# Fitting a helical minibinder to a MarR family regulator

The starting design was a 63-residue minibinder whose three helices sat against a mostly helical patch of a MarR family transcriptional regulator from Alphaproteobacteria. Every structure and binding outcome here was computed rather than measured.

Target: MSNPNANPNPLFLREEELNQGIELLFYGYRDFTAEPDRILEKHGLGRAHHRAIYFVGRNPGTTITELLRILRITKQSLSRVLKQLIDQGLIDQQSGLRDRRQRLLYLTETGKALERELSGNQRKRMARAYREAGAEAVEGFRKVMLGVMDDPERDGFNRP

Starting design: PPISLDDLTDEQFERVMNEAFFGSPAALDELERRIAAGMSEDEAIEEVLEELAERLGFRPRRR

The predicted pose of the binder on its target:
């Protein structure tokens, strides 16, 4: 529904182009996660464990409430995931300085090593794709992906 | 009637999880006993956490 008088470069989209977008998301993710999936299988873990490991590593001192918000999984799923990560010595905790009942989550050294193995492959794959596509395409990718996301995460995405 | 994990607020769930996995070893010991007795891990986790929520005095929010 473009307005040609208000925008000299109106975008015209056909259903086939929209379906291509859906398929790009599927195939990109399928291949993006294939090697991490094989590594996770060796540890008896799955994608939910990888996501938890990743976001605890990105946000040292995060909480269970924050993980629920980020991962959007059920409480039962998170309880199972966290128990399994704790059992394998991948996640540990510290008490909060101002509230001793608050538990802040951290990766252990073993957890950090696993995260590097899992997401390091993914970072290399992204770096190659970005270099091949160029800066304009990377900015376009960012805009499109932010447009697909719900509002709460858009402002903080890609921050270290 | 037993408390469901789905009925807890996020903050109540966090308190239960912190106590079960990072507090006293009692909840983890009980969990392991139920799994050893043949209960599935998912069922054992859910039951132990729900029982702990009850002992902590939490009430589900009325909807």
């Amino acid at each position: 529904m473009s307005n040609p008088n208000a925008n000299p470069n109106p975008l015209f989209l056909r259903e086939e182009e929209l379906n291509q977008g859906i398929e790009l998301l599927f195939y990109g993710y399928r291949d993006f996660t294939a090697e991490p999936d094989r590594i996770l299988e060796k540890h008896g873990l799955g994608r939910a464990h990888h996501r938890a490991i990743y976001f605890v590593g990105r946000n040292p001192g995060t909480t269970i409430t924050e993980l629920l918000r980020i991962l959007r999984i059920t409480k039962q799923s998170l309880s199972r995931v966290l128990k399994q990560l704790i059992d394998q010595g991948l996640i540990d905790q510290q008490s909060g300085l101002r509230d001793r009942r608050q538990r802040l989550l951290y990766l252990t050294e073993t957890g950090k090593a696993l995260e590097r193995e899992l997401s390091g492959n993914q970072r290399k794959r992204m770096a190659r794709a970005y270099r091949e596509a160029g800066a304009e395409a990377v900015e376009g990718f960012r805009k499109v992906m932010l447009g697909v996301m719900d509002d709460p995460e858009r402002d903080g995405f890609n921050r270290p | 009637p037993p408390i469901s994990l789905d009925d807890l607020t996020d903050e109540q769930f966090e308190r239960v999880m912190n106590e079960a996995f990072f507090g006293s070893p009692a909840a983890l010991d009980e969990l392991e006993r139920r799994i050893a007795a043949g209960m599935s891990e998912d069922e054992a986790i859910e039951e132990v956490l729900e029982e702990l929520a009850e002992r902590l005095g939490f009430r589900p929010r009325r909807r």

Binder helix 1 laid F13, M17, F21 and F22 along a hydrophobic strip formed by the target's I64, L68, L82, I86 and L105. Helices 2 and 3 met the more polar surface around target Q76, R80 and K83. Each round applied substitutions to the working design, meaning the best one so far. Below, residues numbered 63 or higher belong to the target, and lower numbers to the binder.

## Helix 1 and the supporting contacts around it

Round 1 tried L8W/D10Q/F21I/D42Q. Binder L8 had made a backbone hydrogen bond to target K75, D10 and D42 had formed salt bridges with K75 and R80, and F21 had rested against K83 and I86. Compared with the working design, these substitutions produced much looser predicted binding. No reliable placement emerged. Neutralizing two salt bridges while removing an aromatic ring plausibly cost too much.

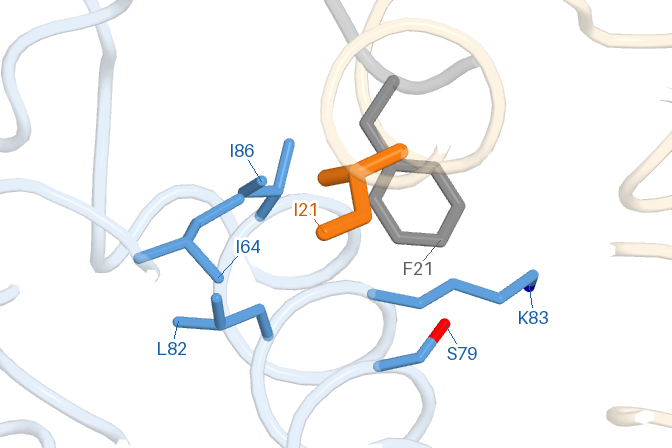
F21I beside target I64, S79, L82, K83 and I86, with the old side chain gray, the new one orange and the target's residues blue. Here and below, any dashes link polar atoms that lie close in one sampled model; only those that persist from model to model count as bonds in the text.

Round 2 tested D10E/F13Q/F22V/D42E. Besides the same two salt bridges, it involved F13, which had covered target I64, L68, K75 and S79, and F22, which had lain among I86, Q93, R103 and L105. The variant was predicted to bind far worse, and its position was uncertain. Both acids kept their charge, so the loss of two large hydrophobic rings seemed the likelier cause.

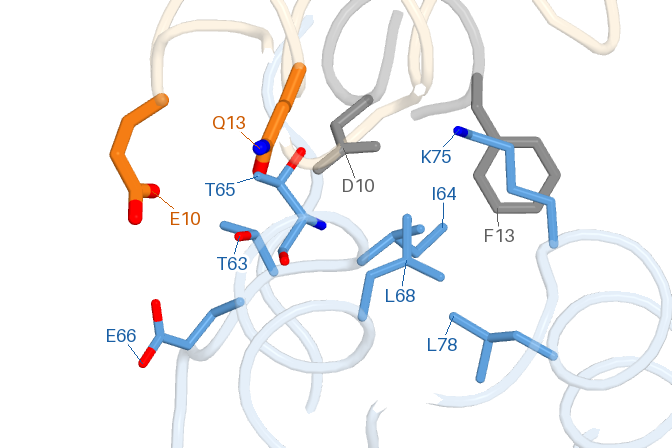
F13Q and D10E, laid onto the earlier design's pose, near target I64, T65, L68 and K75.

Round 3 introduced F13V/N18L/E41D/E46P. Alongside F13's packing, binder N18 had touched target R103, E41 had bonded to K83 and Q84, and E46 to Q76. In simulations of the complex, the variant was predicted to bind less favorably than the working design. V13 reached only K75, D41 lost both bonds, and P46 merely leaned on Q76. L18 added contact with I64, and binder D6 found the backbone of K75 and Q76, but these gains apparently did not cover the losses.

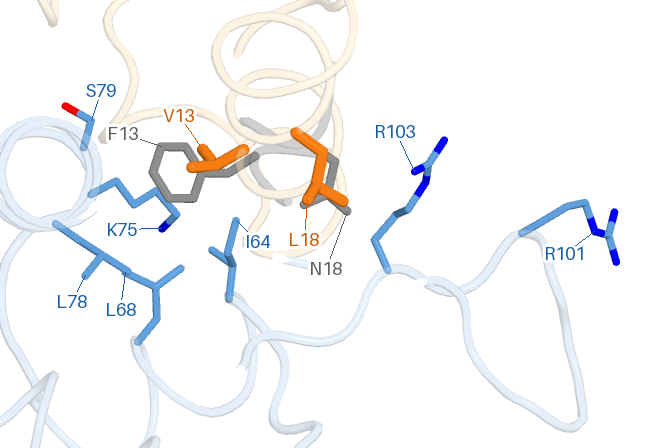
F13V and N18L with target I64, L68, K75 and R103.

Round 4 made F22Y/L31R/D42H/I45T. F22 had occupied its site by target I86 and L105, while L31, D42 and I45 had between them engaged R80 and K83. After these substitutions, the binder was expected to bind much more loosely. The complex could not be modelled with confidence. Placing arginine beside a target lysine while removing an acid probably suited this basic patch poorly, though the tyrosine could also have contributed.

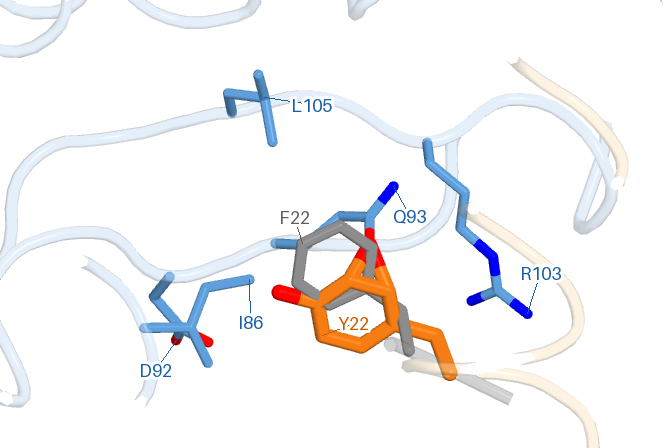
F22Y among target I86, D92, Q93, R103 and L105.

Round 5 combined E11M/F22H/L49D, changing the same ring and two residues that had only grazed target T65 and S79. Following these changes, the binder was predicted to hold the target far less tightly. There was no dependable geometry to inspect. Histidine is more polar than phenylalanine, and a charge in place of L49 may have disturbed the binder's own packing.

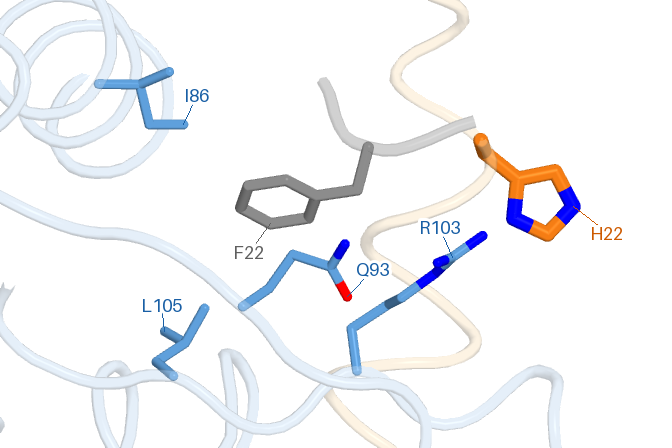
F22H, superimposed on the earlier design's pose, with target I86, Q93, R103 and L105.

Round 6 tried L5T/E11L/R15D. Binder L5 had brushed target K75 and Q76, E11 had brushed T65, and R15 had sat near the similarly charged R101. Relative to the working design, the set gave much weaker computed binding, with no trustworthy arrangement. The old contacts did not explain this, since removing a repulsion would ordinarily help.

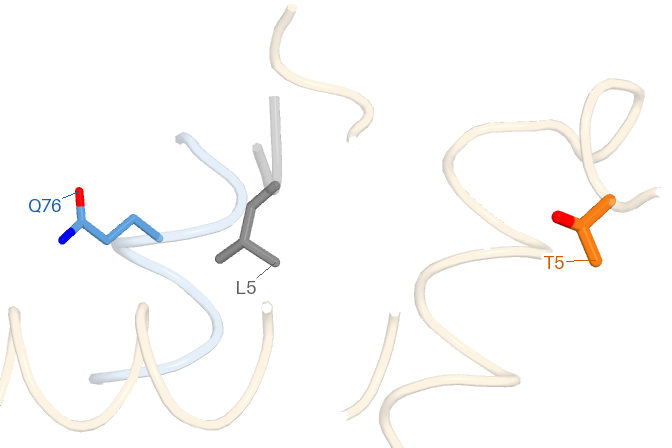
L5T, laid onto the earlier design's pose, beside target Q76.

Round 7 tested E14D/F21Y/L49A. E14 had hydrogen-bonded to target T63 and T65, F21 had covered K83 and I86, and L49 had skimmed S79. The variant probably bound far worse, according to the prediction, and had no clear seat. Aspartate is one carbon shorter than glutamate and may have fallen short of the threonines, while tyrosine's hydroxyl may have lacked a partner.

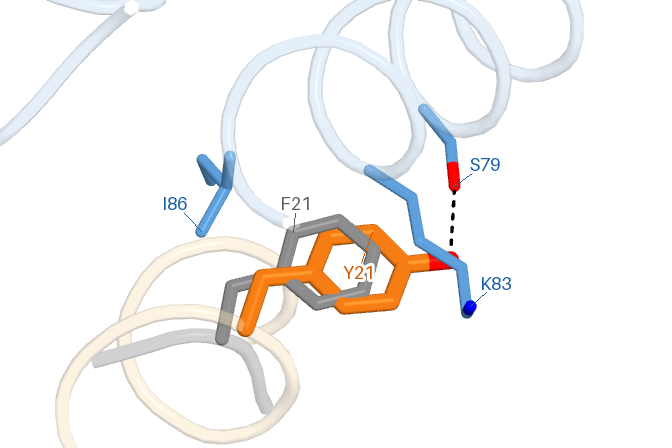
F21Y with target S79, K83 and I86.

## The middle of helix 1 and the target's K83 helix

Round 8 introduced M17A/A20L/L28Y/E41D. M17 had nestled against target I64, S79 and L82, and E41 had bonded to K83 and Q84 while lying near acidic D87. A20 and L28 had made no lasting target contact. In the modelled complex, this variant bound more favorably, and it became the working design.

Y28 now hydrogen-bonded to target D87, A17 and D41 hardly met the target, and L20 stayed off the interface. Binder F21 gained contact with L82 and I35 with K83, although F22 lost a backbone hydrogen bond to R103. The new bond and rearranged packing could both have helped, but no substitution was tested alone.

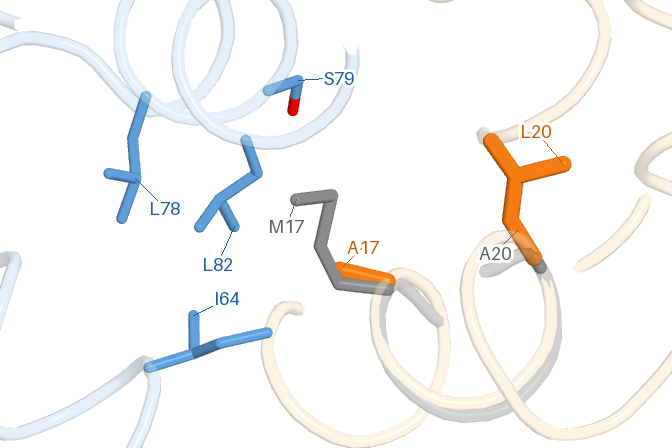
M17A and A20L near target I64, L78, S79 and L82.

Round 9 made F13L/F21A/E46D. In the new working design, F13 had contacted target I64, L68 and K75, F21 had spanned S79, L82, K83 and I86, and E46 had just reached Q76. After the change, predicted binding was much looser, and the docking was unresolved. Shrinking both rings, especially to alanine, likely left the hydrophobic strip poorly covered.

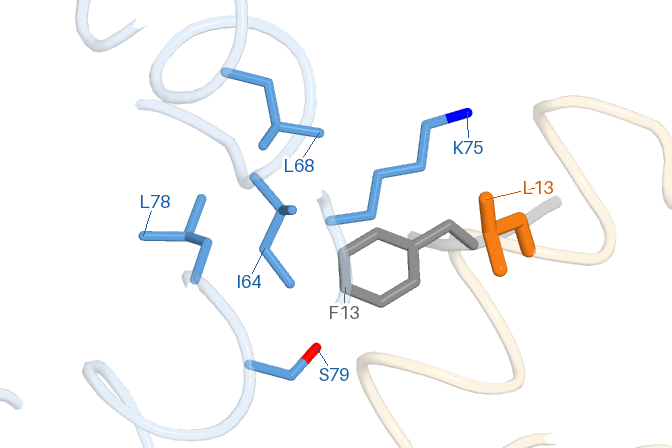
F13L with target I64, L68, K75, L78 and S79.

## The start of helix 1 and the target's threonines

Round 10 tried L8F/F13N/E14Q. L8 had held target K75 through its backbone, F13 had covered I64 and L68, and E14 had bonded to T63, T65 and the backbone of I64 and T65. Following these substitutions, the binder was expected to bind far less tightly. Its contacts could not be assigned reliably. Asparagine offers little hydrophobic surface, and neutral glutamine was probably a weaker partner for those hydrogen-bond donors.

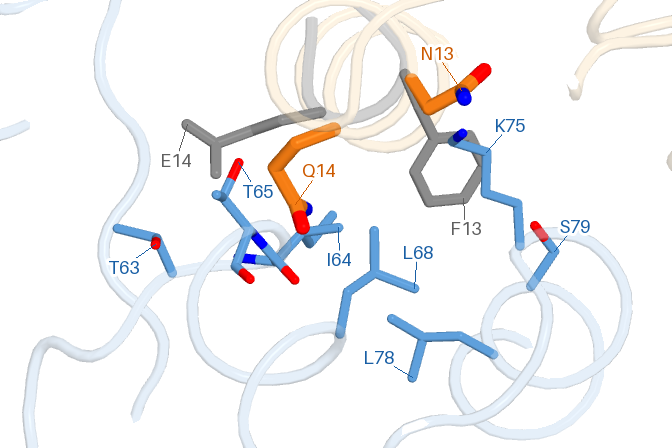
E14Q and F13N, overlaid on the earlier design's pose, near target T63, I64, T65 and L68.

Round 11 tested L8Y/E11T/E14K/D42Q. L8 and E14 had made the bonds just described, E11 had grazed target T65, and D42 had engaged Q76 and R80. Against the working design, this produced much looser modelled binding, without a credible complex. Lysine's side chain cannot accept hydrogen bonds as glutamate's does, and losing three acids plausibly weakened attraction to a basic surface.

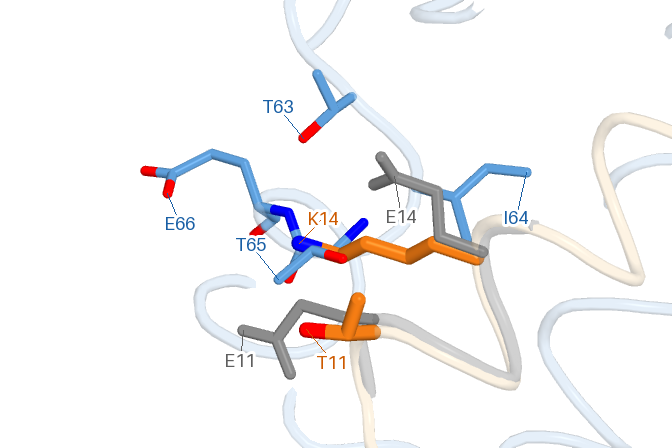
E14K and E11T, laid onto the earlier design's pose, with target T63, I64, T65 and E66.

## Around the target's K83

Round 12 combined L8R/L31K/E32Q/L49M. Binder L31 had leaned on target K83 and E32 had formed a salt bridge with it, while L8 had bonded to K75 and L49 had skimmed S79. The variant was predicted to bind far worse. R8 and M49 kept the old contacts, but K31 and Q32 scarcely reached K83, which paired with binder D41 instead. E14 also lost its bonds to T63 and I64, and F21 left L82. Extra positive charge near K83 may have shifted the whole binder.

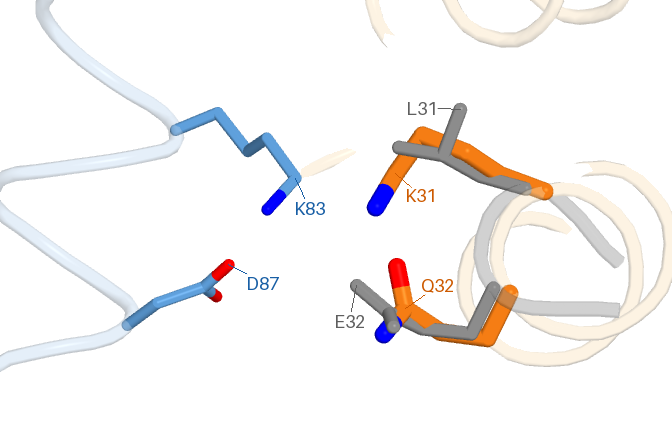
E32Q and L31K beside target K83 and D87.

Round 13 made A17M/S40P/D41E, restoring two starting residues. A17 and D41 had lightly touched target I64 and K83, and S40 had sat in a loop off the interface. In simulations, the variant was predicted to bind about as favorably as the working design, which was retained. M17 and E41 recovered their original contacts, but F21 lost S79 and L82, and I35 lost K83. This looked like an even trade and suggested that A20L or L28Y mattered in round 8, although S40P clouded the comparison.

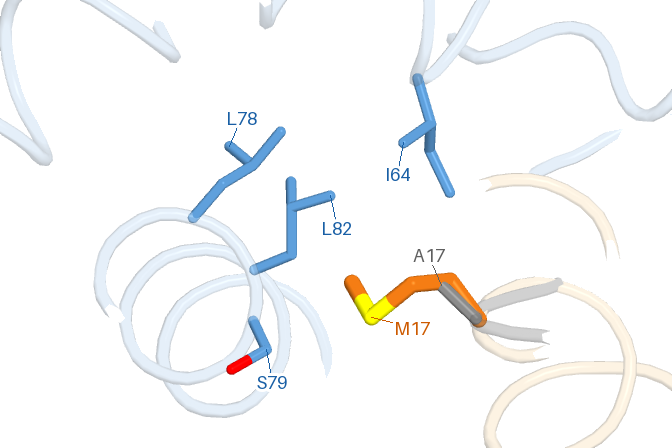
A17M with target I64, L78, S79 and L82.

## The target's strands and the binder's helix 3

Round 14 tried L5Y/F22Y/D41E/D42W. L5 and D41 had made only glancing contacts, F22 had lain against target I86, Q93, R103 and L105, and D42 had paired with R80. Afterward, the binder was expected to bind much more loosely, and no convincing placement was found. Bulky tryptophan could not replace the salt bridge, and the added hydroxyl at position 22 may have fitted poorly.

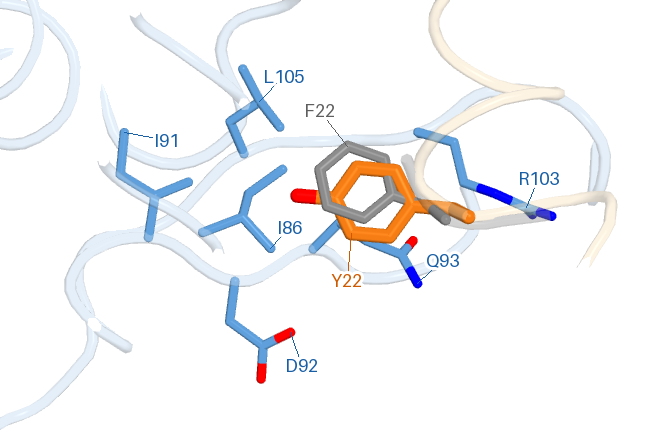
F22Y near target I86, I91, Q93, R103 and L105.

Round 15 tested F13I/F22A/E46R/L49I. The two rings had covered opposite ends of the hydrophobic strip, while E46 and L49 had brushed target Q76 and S79. Following these substitutions, computed binding was far less tight and the orientation was uncertain. As in round 2, losing both rings was the simplest explanation.

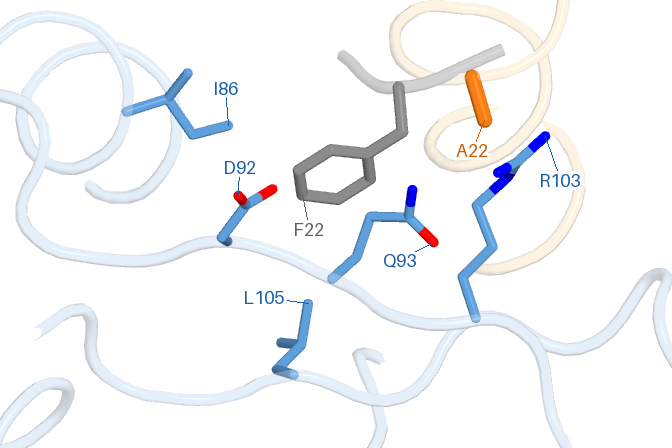
F22A, superimposed on the earlier design's pose, with target I86, Q93, R103 and L105.

Round 16 introduced D29A/E46T/F58Y. E46 had only just touched target Q76, and D29 and F58 had made no consistent target contact. Compared with the working design, the set produced tighter predicted binding and was kept. T46 hydrogen-bonded to Q76, while A29 and Y58 remained off the interface. Threonine's short side chain may have positioned its hydroxyl well, though indirect effects of the other two substitutions remained possible.

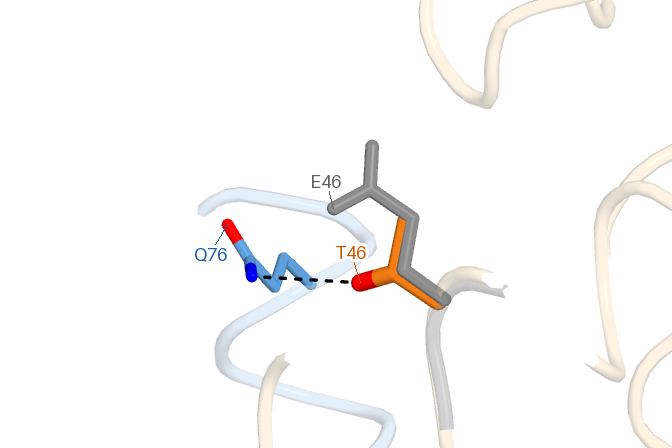
E46T beside target Q76.

## The whole interface

The best design came from round 16 and carried M17A/A20L/L28Y/D29A/E41D/E46T/F58Y. Its interface was confidently modelled, and its predicted binding was far better than that of the start.

Final design: PPISLDDLTDEQFERVANELFFGSPAAYAELERRIAAGMSDDEAITEVLEELAERLGYRPRRR

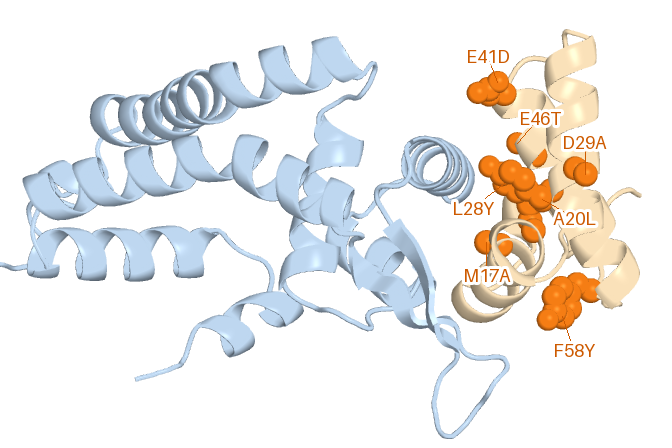
The whole final complex, with the target pale blue, the binder pale orange and side chains that differ from the start as orange spheres.

The predictions favored three binder phenylalanines: F13 against target I64 and L68, F21 against L82 and I86, and F22 against I86 and the strands. Around these they favored glutamate at 14 for target T63 and T65, and acids at 10, 32 and 42 for K75, K83 and R80. Hydrophobic residues at 31, 35 and 45 surrounded target K83, while the hydroxyls of binder Y28 and T46 met D87 and Q76. Position 17 appeared to accept alanine or methionine, and position 41 either acid.

Because substitutions always came in groups, these preferences were inferred. On that evidence, the predictions favored leaving the three rings neither smaller nor more polar, keeping the length and charge of E14, preserving D42, and avoiding positive charge beside the target's K83.